Side-chain swaps in a minibinder against a bacterial DUF3795 protein

The target is a DUF3795 domain-containing protein from bacteria.

Target sequence: MMDKIAYCGFDCTKCPLYLLSKGNLDKVERERITVKLLEEYKELKREDLYCEGCKSNGKLFPYCNDCYIRKCCEAKGINNCSECAEFPCQELKDIFSKFPEGLENLKNFKLKNKR

Starting binder sequence: SVEELSPEEREVYERAMRLLREVVEEAPSLSEREVRRRIREVMRRVKPDLESVREPREVRRAVMLELREEGERASPSAASVYNQMLFMMIFILN

Structure prediction before any mutation:
């Protein structure tokens, strides 16, 4: 199901925070990912390392509670950026520079959900 | 972590923090898009200084730590701006 594709087209199944929350990881794999994240981002705590996906009704990574892509989609009443007349806007293109597959994910979503 | 920065690194840290705090102070009179534009502008202005120091990652880390600490003490509206800065630094601007 495409509910693992974020508002911005990012594939949550490729996010270490999502994998820590929803992935099928053993204890060794979980610790390895946790240590790597805390080494990279020393301002984070272990309890921050959680995300159930921005399209879920669950808990999000703390900084994603203020994600401007999600807030923009919510304000417009659209399911993701593929439904926006400005697609793909410059703010979304900045996301794509980090996650190049996001554009195709949203295009595929758009084709699949034609009315 | 700020205490571990060289004098040159500390200057860059303090300039970045001063400019980011100005965005927080002005945010109530700005649209959210303008706030994000201002954050990008600050980071663009600071980037050459970051690239000139010995440990740019340590300066960036110090900035992120201070933003989190200030955000935890801030009003809910200001905390949202700090969180947007942290979101952008992790996912957009690194």
């Amino acid at each position: 199901m495409m509910d693992k594709i974020a508002y911005c087209g990012f594939d949550c199944t490729k996010c270490p925070l999502y994998l820590l929350s929803k992935g099928n990881l053993d204890k060794v794999e979980r610790e390895r990912i946790t240590v790597k994240l805390l080494e990279e981002y020393k301002e984070l705590k272990r309890e921050d390392l959680y995300c159930e996906g921005c399209k879920s009704n669950g808990k999000l990574f703390p900084y994603c509670n203020d994600c401007y892509i999600r807030k923009c989609c919510e304000a417009k009443g659209i399911n993701n950026c593929s439904e926006c007349a400005e697609f793909p806007c410059q703010e979304l293109k900045d996301i794509f520079s980090k996650f190049p597959e996001g554009l195709e994910n949203l295009k595929n979503f758009k084709l699949k959900n034609k009315r | 972590s700020v205490e571990e920065l060289s004098p040159e690194e500390r200057e860059v840290y303090e300039r970045a923090m001063r400019l980011l705090r100005e965005v927080v102070e002005e945010a109530p009179s700005l649209s959210e898009r303008e706030v994000r534009r201002r954050i990008r502008e600050v980071m663009r202005r600071v980037k050459p200084d970051l690239e000139s120091v010995r440990e740019p990652r340590e300066v960036r880390r110090a900035v992120m730590l201070e933003l989190r600490e200030e955000g935890e003490r801030a009003s809910p509206s200001a905390a949202s701006v700090y969180n947007q800065m942290l979101f952008m630094m992790i996912f957009i601007l690194n």

Every structure and outcome here is a computed prediction, with no laboratory measurement behind it.

When M17L and S80R are modeled together, the complex is stabilized. Binder position 17, in helix 1, makes no lasting target contact as either residue. In helix 4, Ser80 hydrogen-bonds to the target's Asp66, whereas Arg80 only grazes it. Elsewhere, the binder's Arg60 gains a salt bridge to target Glu40, and its Phe87 and Met88 settle against target Ile95 and Tyr68, respectively. The benefit may lie in these indirect adjustments. Both swaps are kept, making this design the reference, the best so far and the base for further swaps.

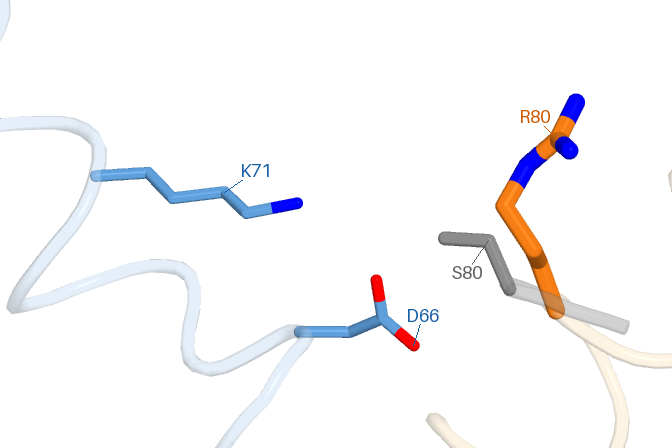
S80R near target Asp66 and Lys71, with the old side chain gray, the new one orange and target residues blue. Each close-up shows one of several predicted models, with close polar atoms joined by dashes; some don't hold up in repeat predictions, and the text doesn't count them.

The model suggests that R44T with L86I leaves affinity lower than before. The binder's Arg44, in helix 2, forms a salt bridge with target Asp94 that short, neutral threonine cannot replace. In helix 4, Ile86 rests on target Tyr63 as leucine did. The lost charge pair is the more visible explanation, though the swaps are not tested separately. The reference stands.

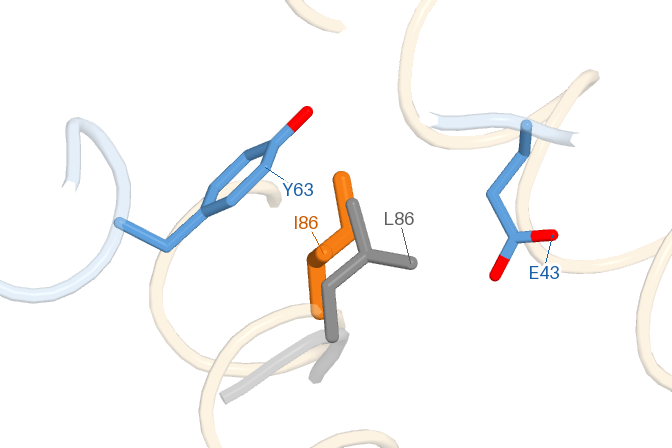
L86I with target Glu43 and Tyr63.

Basically, R36I plus R40Q pushes predicted binding nowhere. Both helix 2 arginines give up salt bridges, Arg36 to target Glu91 and Arg40 to target Glu91 and Asp94. However, Ile36 still lies against the target's Tyr68 and Glu91, and Gln40 hydrogen-bonds to Asp94 and the Glu91 backbone. New salt bridges from binder Glu32 and Arg33 may also compensate. A tie does not replace the reference.

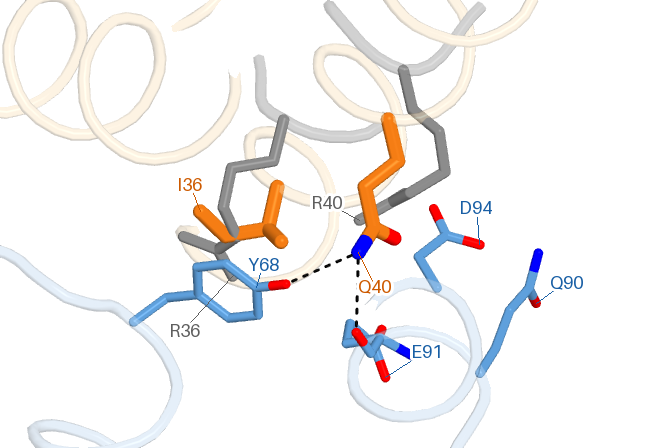
R36I and R40Q with target Tyr68, Gln90, Glu91 and Asp94.

With R40Q and E58I, the binder is predicted to hold the target much less firmly, so the pair is dropped. Gln40 again trades salt bridges for hydrogen bonding to target Asp94. In helix 3, Glu58 only brushes target Lys42, and isoleucine loses even that. Since R40Q was tolerated in the previous step, the damage may come from removing an acid near a lysine, or from the combination. These small contact changes do not fully explain so large a drop.

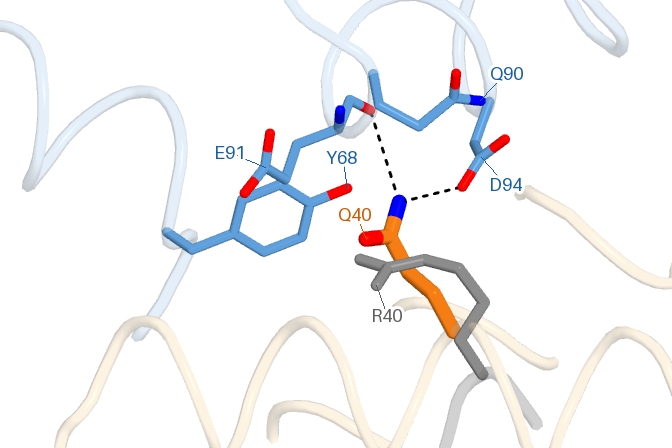
R40Q with target Tyr68, Gln90, Glu91 and Asp94.

In silico, the affinity of the R57K and Q84P variant declines relative to the reference. Binder Arg57, in helix 3, pairs with target Glu40, but lysine fails to hold that contact despite its matching charge. Pro84 does press against target Asp66, which glutamine hardly reached. Proline lacks a backbone amide hydrogen, however, and may strain helix 4. Neither swap is kept.

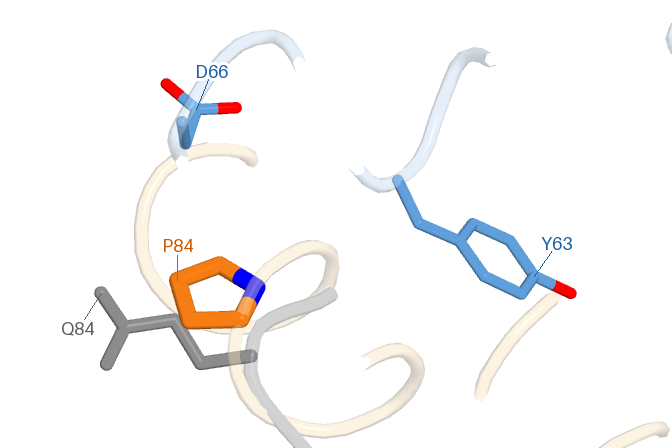
Q84P with target Tyr63 and Asp66.

R40Q with R80L yields a binder expected to grip less firmly than the reference, and it is set aside. Gln40 retains only a hydrogen bond to target Asp94. Leu80 leans on target Asp66 but offers its carboxylate no polar partner. The binder's Arg60 and Arg61 also lose their salt bridges to target Glu40. Removing positive charge from a binder facing so many acids is a plausible cost.

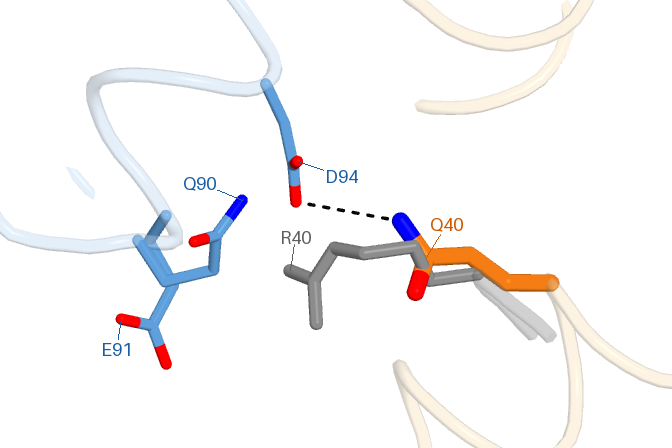
R40Q with target Gln90, Glu91 and Asp94.

When I92L and N94P are modeled, the complex becomes more stable. At the end of helix 4, Leu92 sits against target Asp94 just as isoleucine did. Pro94, the binder's terminal loop residue, gives up asparagine's contact with target Lys98, while binder Arg60 gains a hydrogen bond to the target's Glu40 backbone. The contacts offer no clear explanation, although leucine generally suits a helix better and proline may restrain the tail. Both swaps enter the reference.

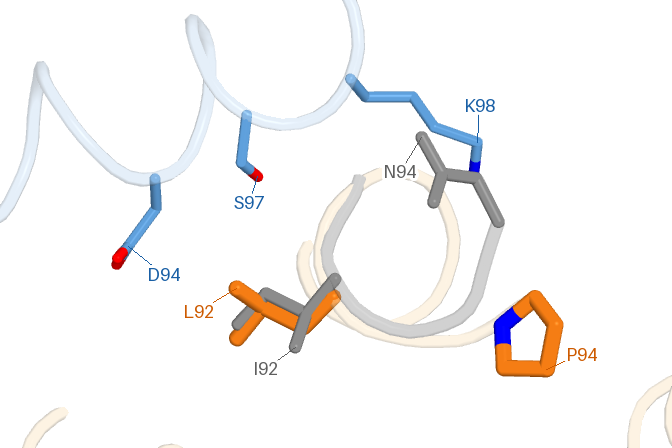
I92L and N94P with target Asp94, Ser97 and Lys98.

The model suggests that N83R with L92F leaves affinity far lower. In helix 4, Arg83 converts asparagine's hydrogen bond with target Asp66 into a salt bridge, and Phe92 still touches target Asp94. Yet the binder's Phe87 and Met88 both come away from target Tyr68. The bulkier residues may shift the helix, so a new salt bridge need not be a net gain. The reference is unchanged.

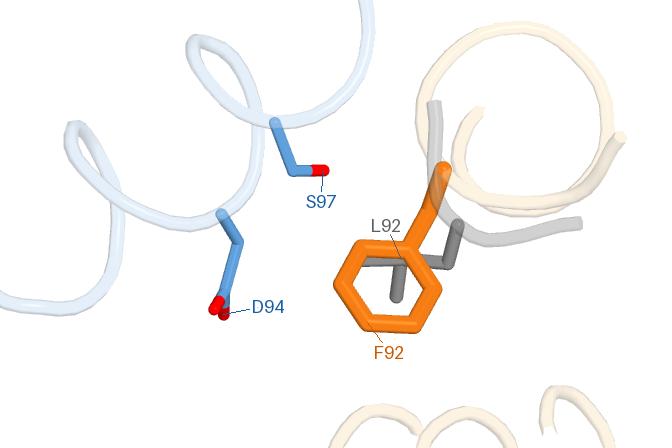
L92F with target Asp94 and Ser97.

Basically, E11R plus F91I leaves computed binding where it is, and neither is adopted. Binder position 11, in helix 1, stays clear of the target. In helix 4, Phe91 lies against the target's Ile95, Lys98 and Phe99. Isoleucine keeps Ile95 and Phe99 and exchanges Lys98 for Asp94. This patch appears to need hydrophobic bulk more than an aromatic ring.

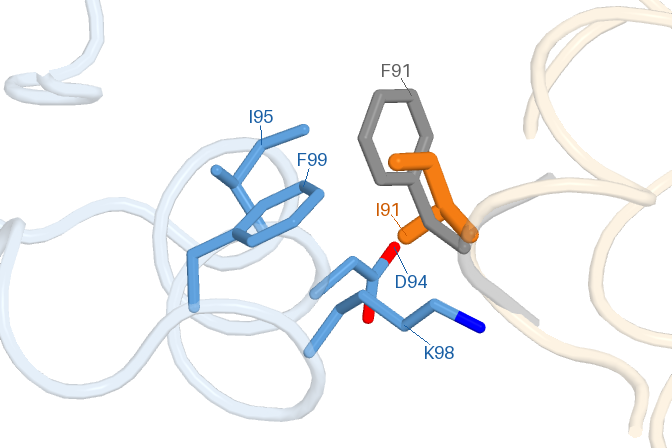
F91I with target Asp94, Ile95, Lys98 and Phe99.

With E25R and R80S, the modeled binder holds the target just as firmly, so the reference stays. Binder position 25, in helix 1, makes no steady contact either way. Restoring Ser80 replaces arginine's packing against target Asp66 with a hydrogen bond. Arginine therefore seems dispensable here, a reason not to credit S80R alone for the first step.

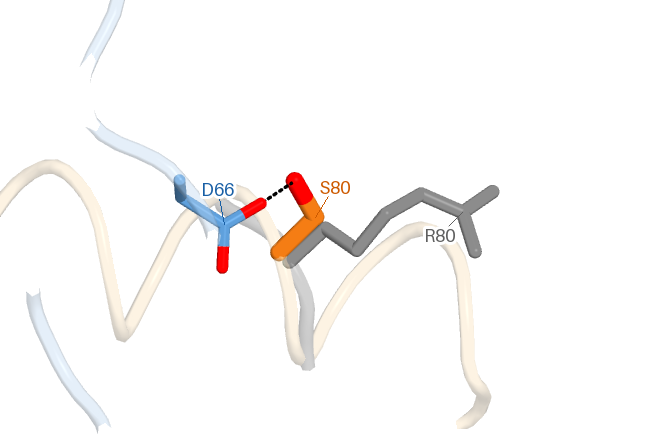
R80S with target Asp66.

In silico, the R61L and L65F variant falls below the reference in affinity and is discarded. In helix 3, Arg61 lies along the target's Glu40 and Lys42 and forms a salt bridge with Glu40. Leucine keeps only the Lys42 contact. Phe65 touches target Glu43 as Leu65 did, so losing the polar partner for Glu40 looks the likelier cause.

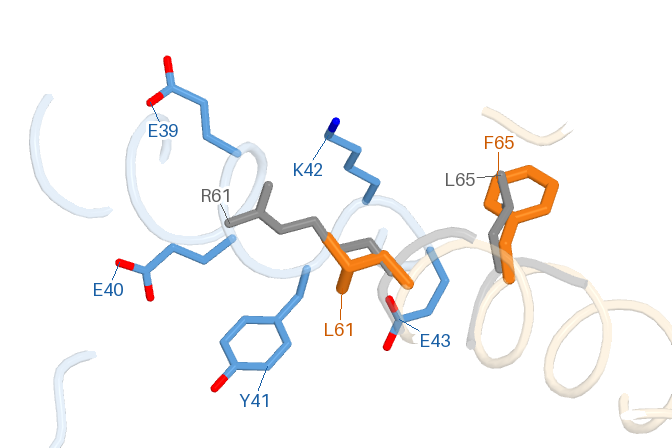
R61L and L65F with target Glu39, Glu40, Tyr41, Lys42 and Glu43.

R60K with N83Q yields a binder with a weaker predicted grip. Binder Arg60, in helix 3, engages both the side chain and the backbone of target Glu40. Lysine loses that hold and ends up near target Lys98, a like charge. Gln83, a methylene longer than asparagine, loses the hydrogen bond to target Asp66. Both swaps look conservative, but these sites seem to depend on exact geometry. Neither is retained.

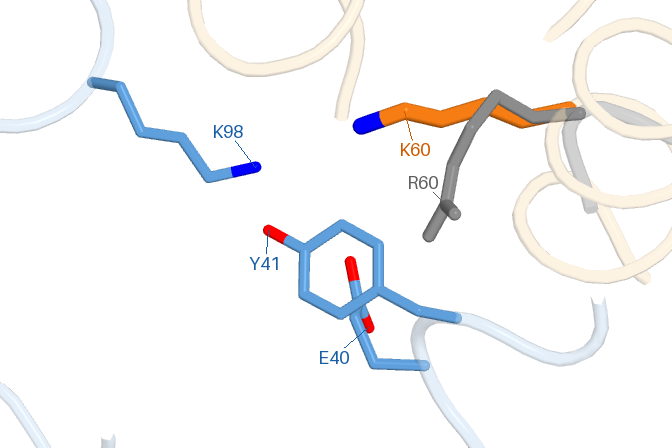
R60K with target Glu40, Tyr41 and Lys98.

When I90N and F91Y are modeled, the complex is destabilized, leaving the reference in place. In helix 4, Ile90 nestles against the target's Tyr41 and Tyr63. Asparagine abandons both rings and keeps only the backbone hydrogen bond to target Lys98. Tyr91 still covers target Ile95 and Phe99 and adds a backbone hydrogen bond to Ser97. The lost hydrophobic packing at position 90 is the more obvious suspect.

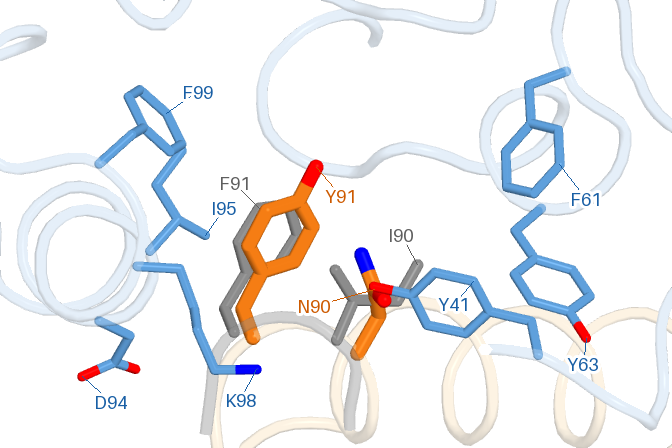
I90N and F91Y with target Tyr41, Phe61, Tyr63, Asp94, Ile95, Lys98 and Phe99.

The model suggests that R33K with R61H leaves affinity where it was, and the pair is not carried forward. Binder position 33, in helix 2, only skims target Glu91 either way. His61 loses the salt bridge but stays against target Glu40 and Lys42, and hydrogen-bonds to the backbone of Glu39 and Glu40. Set beside the leucine variant, this hints that hydrogen bonding can stand in for charge here.

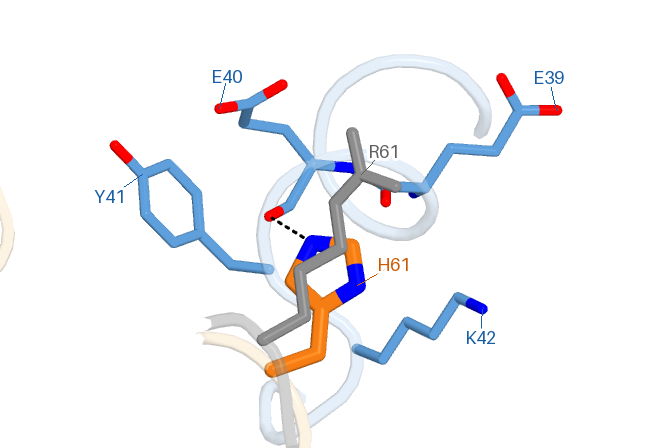
R61H with target Glu39, Glu40, Tyr41 and Lys42.

Basically, F87E plus I90E pushes predicted binding steeply downward, and both are rejected. In the reference, binder Phe87 sits among the target's Tyr63, Cys64, Cys67 and Tyr68, with binder Ile90 against Tyr41 and Tyr63. The variant cannot be placed reliably on the target, so its contacts are unknown. Burying carboxylates against a nonpolar patch with acids nearby would probably be very costly.

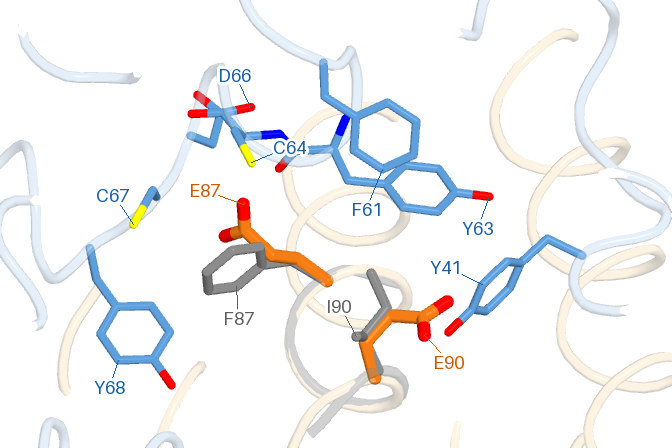
F87E and I90E laid onto the reference pose, with target Tyr41, Phe61, Tyr63, Cys64, Asp66, Cys67 and Tyr68.

With R36L and Q84W, the binder is expected to hold on about as firmly, so the reference remains. Leu36 loses target Glu91 but stays against Tyr68, echoing the earlier isoleucine. Trp84 preserves glutamine's contact with target Tyr68 and its hydrogen bond to the Asp66 backbone, and also leans on Asp66. Binder position 36 may matter more for packing than for charge.

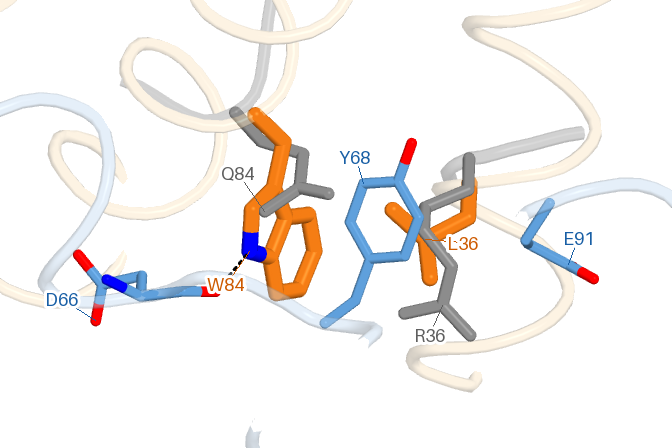
R36L and Q84W with target Asp66, Tyr68 and Glu91.

In silico, the affinity of the R36K and F91N variant drops far below the reference, and it is abandoned. Binder Lys36 keeps the target Tyr68 contact and the Glu91 salt bridge. Binder Asn91 touches only target Ile95, losing Lys98 and Phe99. Because position 36 has tolerated larger changes, and position 91 tolerated isoleucine, the small polar asparagine is probably responsible.

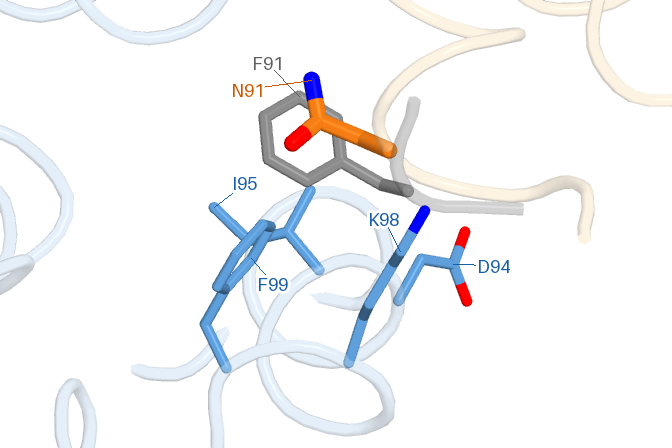
F91N with target Asp94, Ile95, Lys98 and Phe99.

R57Y with M64L yields a binder predicted to grip far less firmly, so neither is kept. In helix 3, Tyr57 loses arginine's light touch on target Glu40. Leu64 keeps target Glu43 but misses Tyr41, which the longer, flexible methionine reaches. The binder's Arg60 and Arg61 lose their Glu40 salt bridges too, suggesting that this whole stretch of helix loosens.

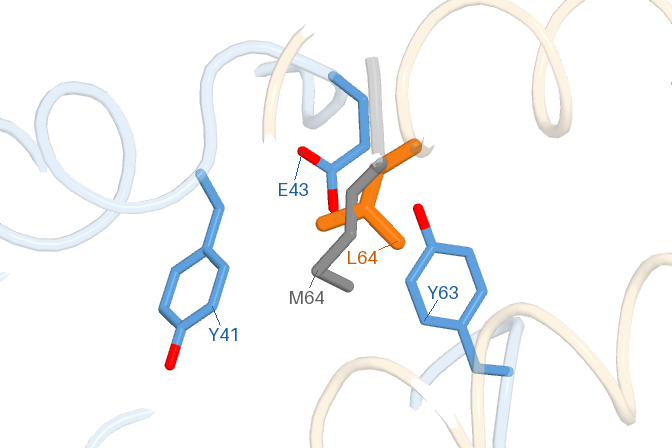
M64L with target Tyr41, Glu43 and Tyr63.

When L19E and L65Y are modeled, the complex is stabilized. Binder position 19, in helix 1, remains away from the target. In helix 3, Leu65 touches only target Glu43, while tyrosine spans Lys42 as well. Its ring can lie along their aliphatic stems, and its hydroxyl suits the polar surroundings. That broader contact is a plausible source of the gain, though L19E may contribute indirectly. Both swaps join the reference.

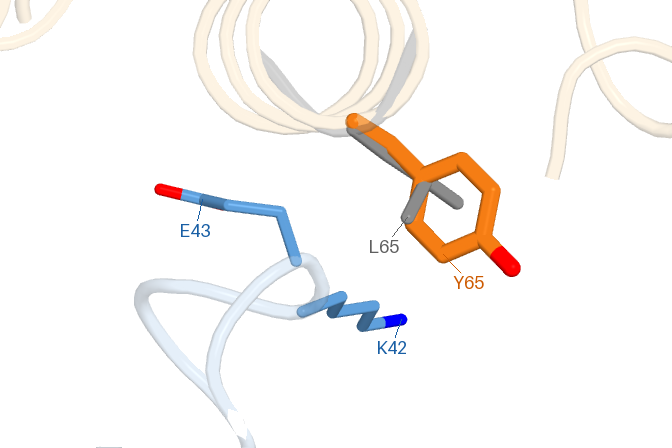
L65Y with target Lys42 and Glu43.

This last reference is the best design overall, carrying M17L, L19E, L65Y, S80R, I92L and N94P. Its modeled interface is confident, and its predicted binding is far better than that of the starting design.

Final binder sequence: SVEELSPEEREVYERALRELREVVEEAPSLSEREVRRRIREVMRRVKPDLESVREPREVRRAVMYELREEGERASPSAARVYNQMLFMMIFLLP

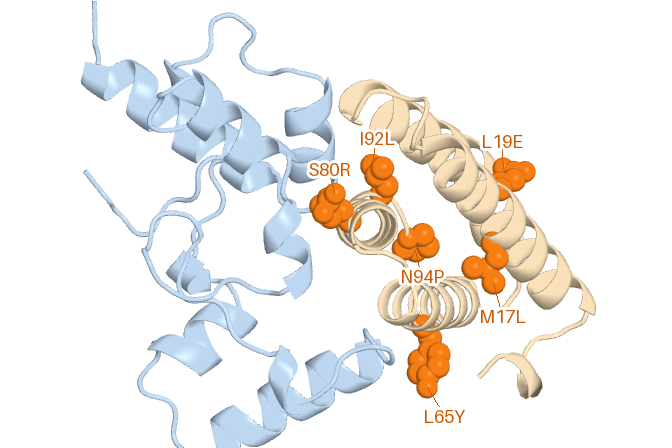
The whole final complex, with the target pale blue, the binder pale orange and side chains that differ from the start as orange spheres.

The predictions favor a hydrophobic center on binder helix 4: Phe87 against the target's Tyr63, Cys64, Cys67 and Tyr68, Ile90 against its Tyr41 and Tyr63, and phenylalanine or isoleucine at 91 against its Ile95 and Phe99. Alongside, they favor binder Asn83 for target Asp66, Met64 for target Tyr41, and Tyr65 across target Lys42 and Glu43.

Around that center, the predictions favor polar partners for the target's acids. Target Glu40 is best served by binder Arg57 and Arg60, with arginine or histidine at 61. Binder Arg40 pairs with target Glu91 and Asp94, and is replaceable only in some contexts. Binder position 36 accepts arginine or an aliphatic residue against target Tyr68, and position 80 accepts arginine or serine.

Judging from paired swaps, the things to avoid are acids or small polar residues in the hydrophobic center, lysine in place of the binder's Arg57 or Arg60, longer side chains at 83, phenylalanine at 92, and proline within helix 4.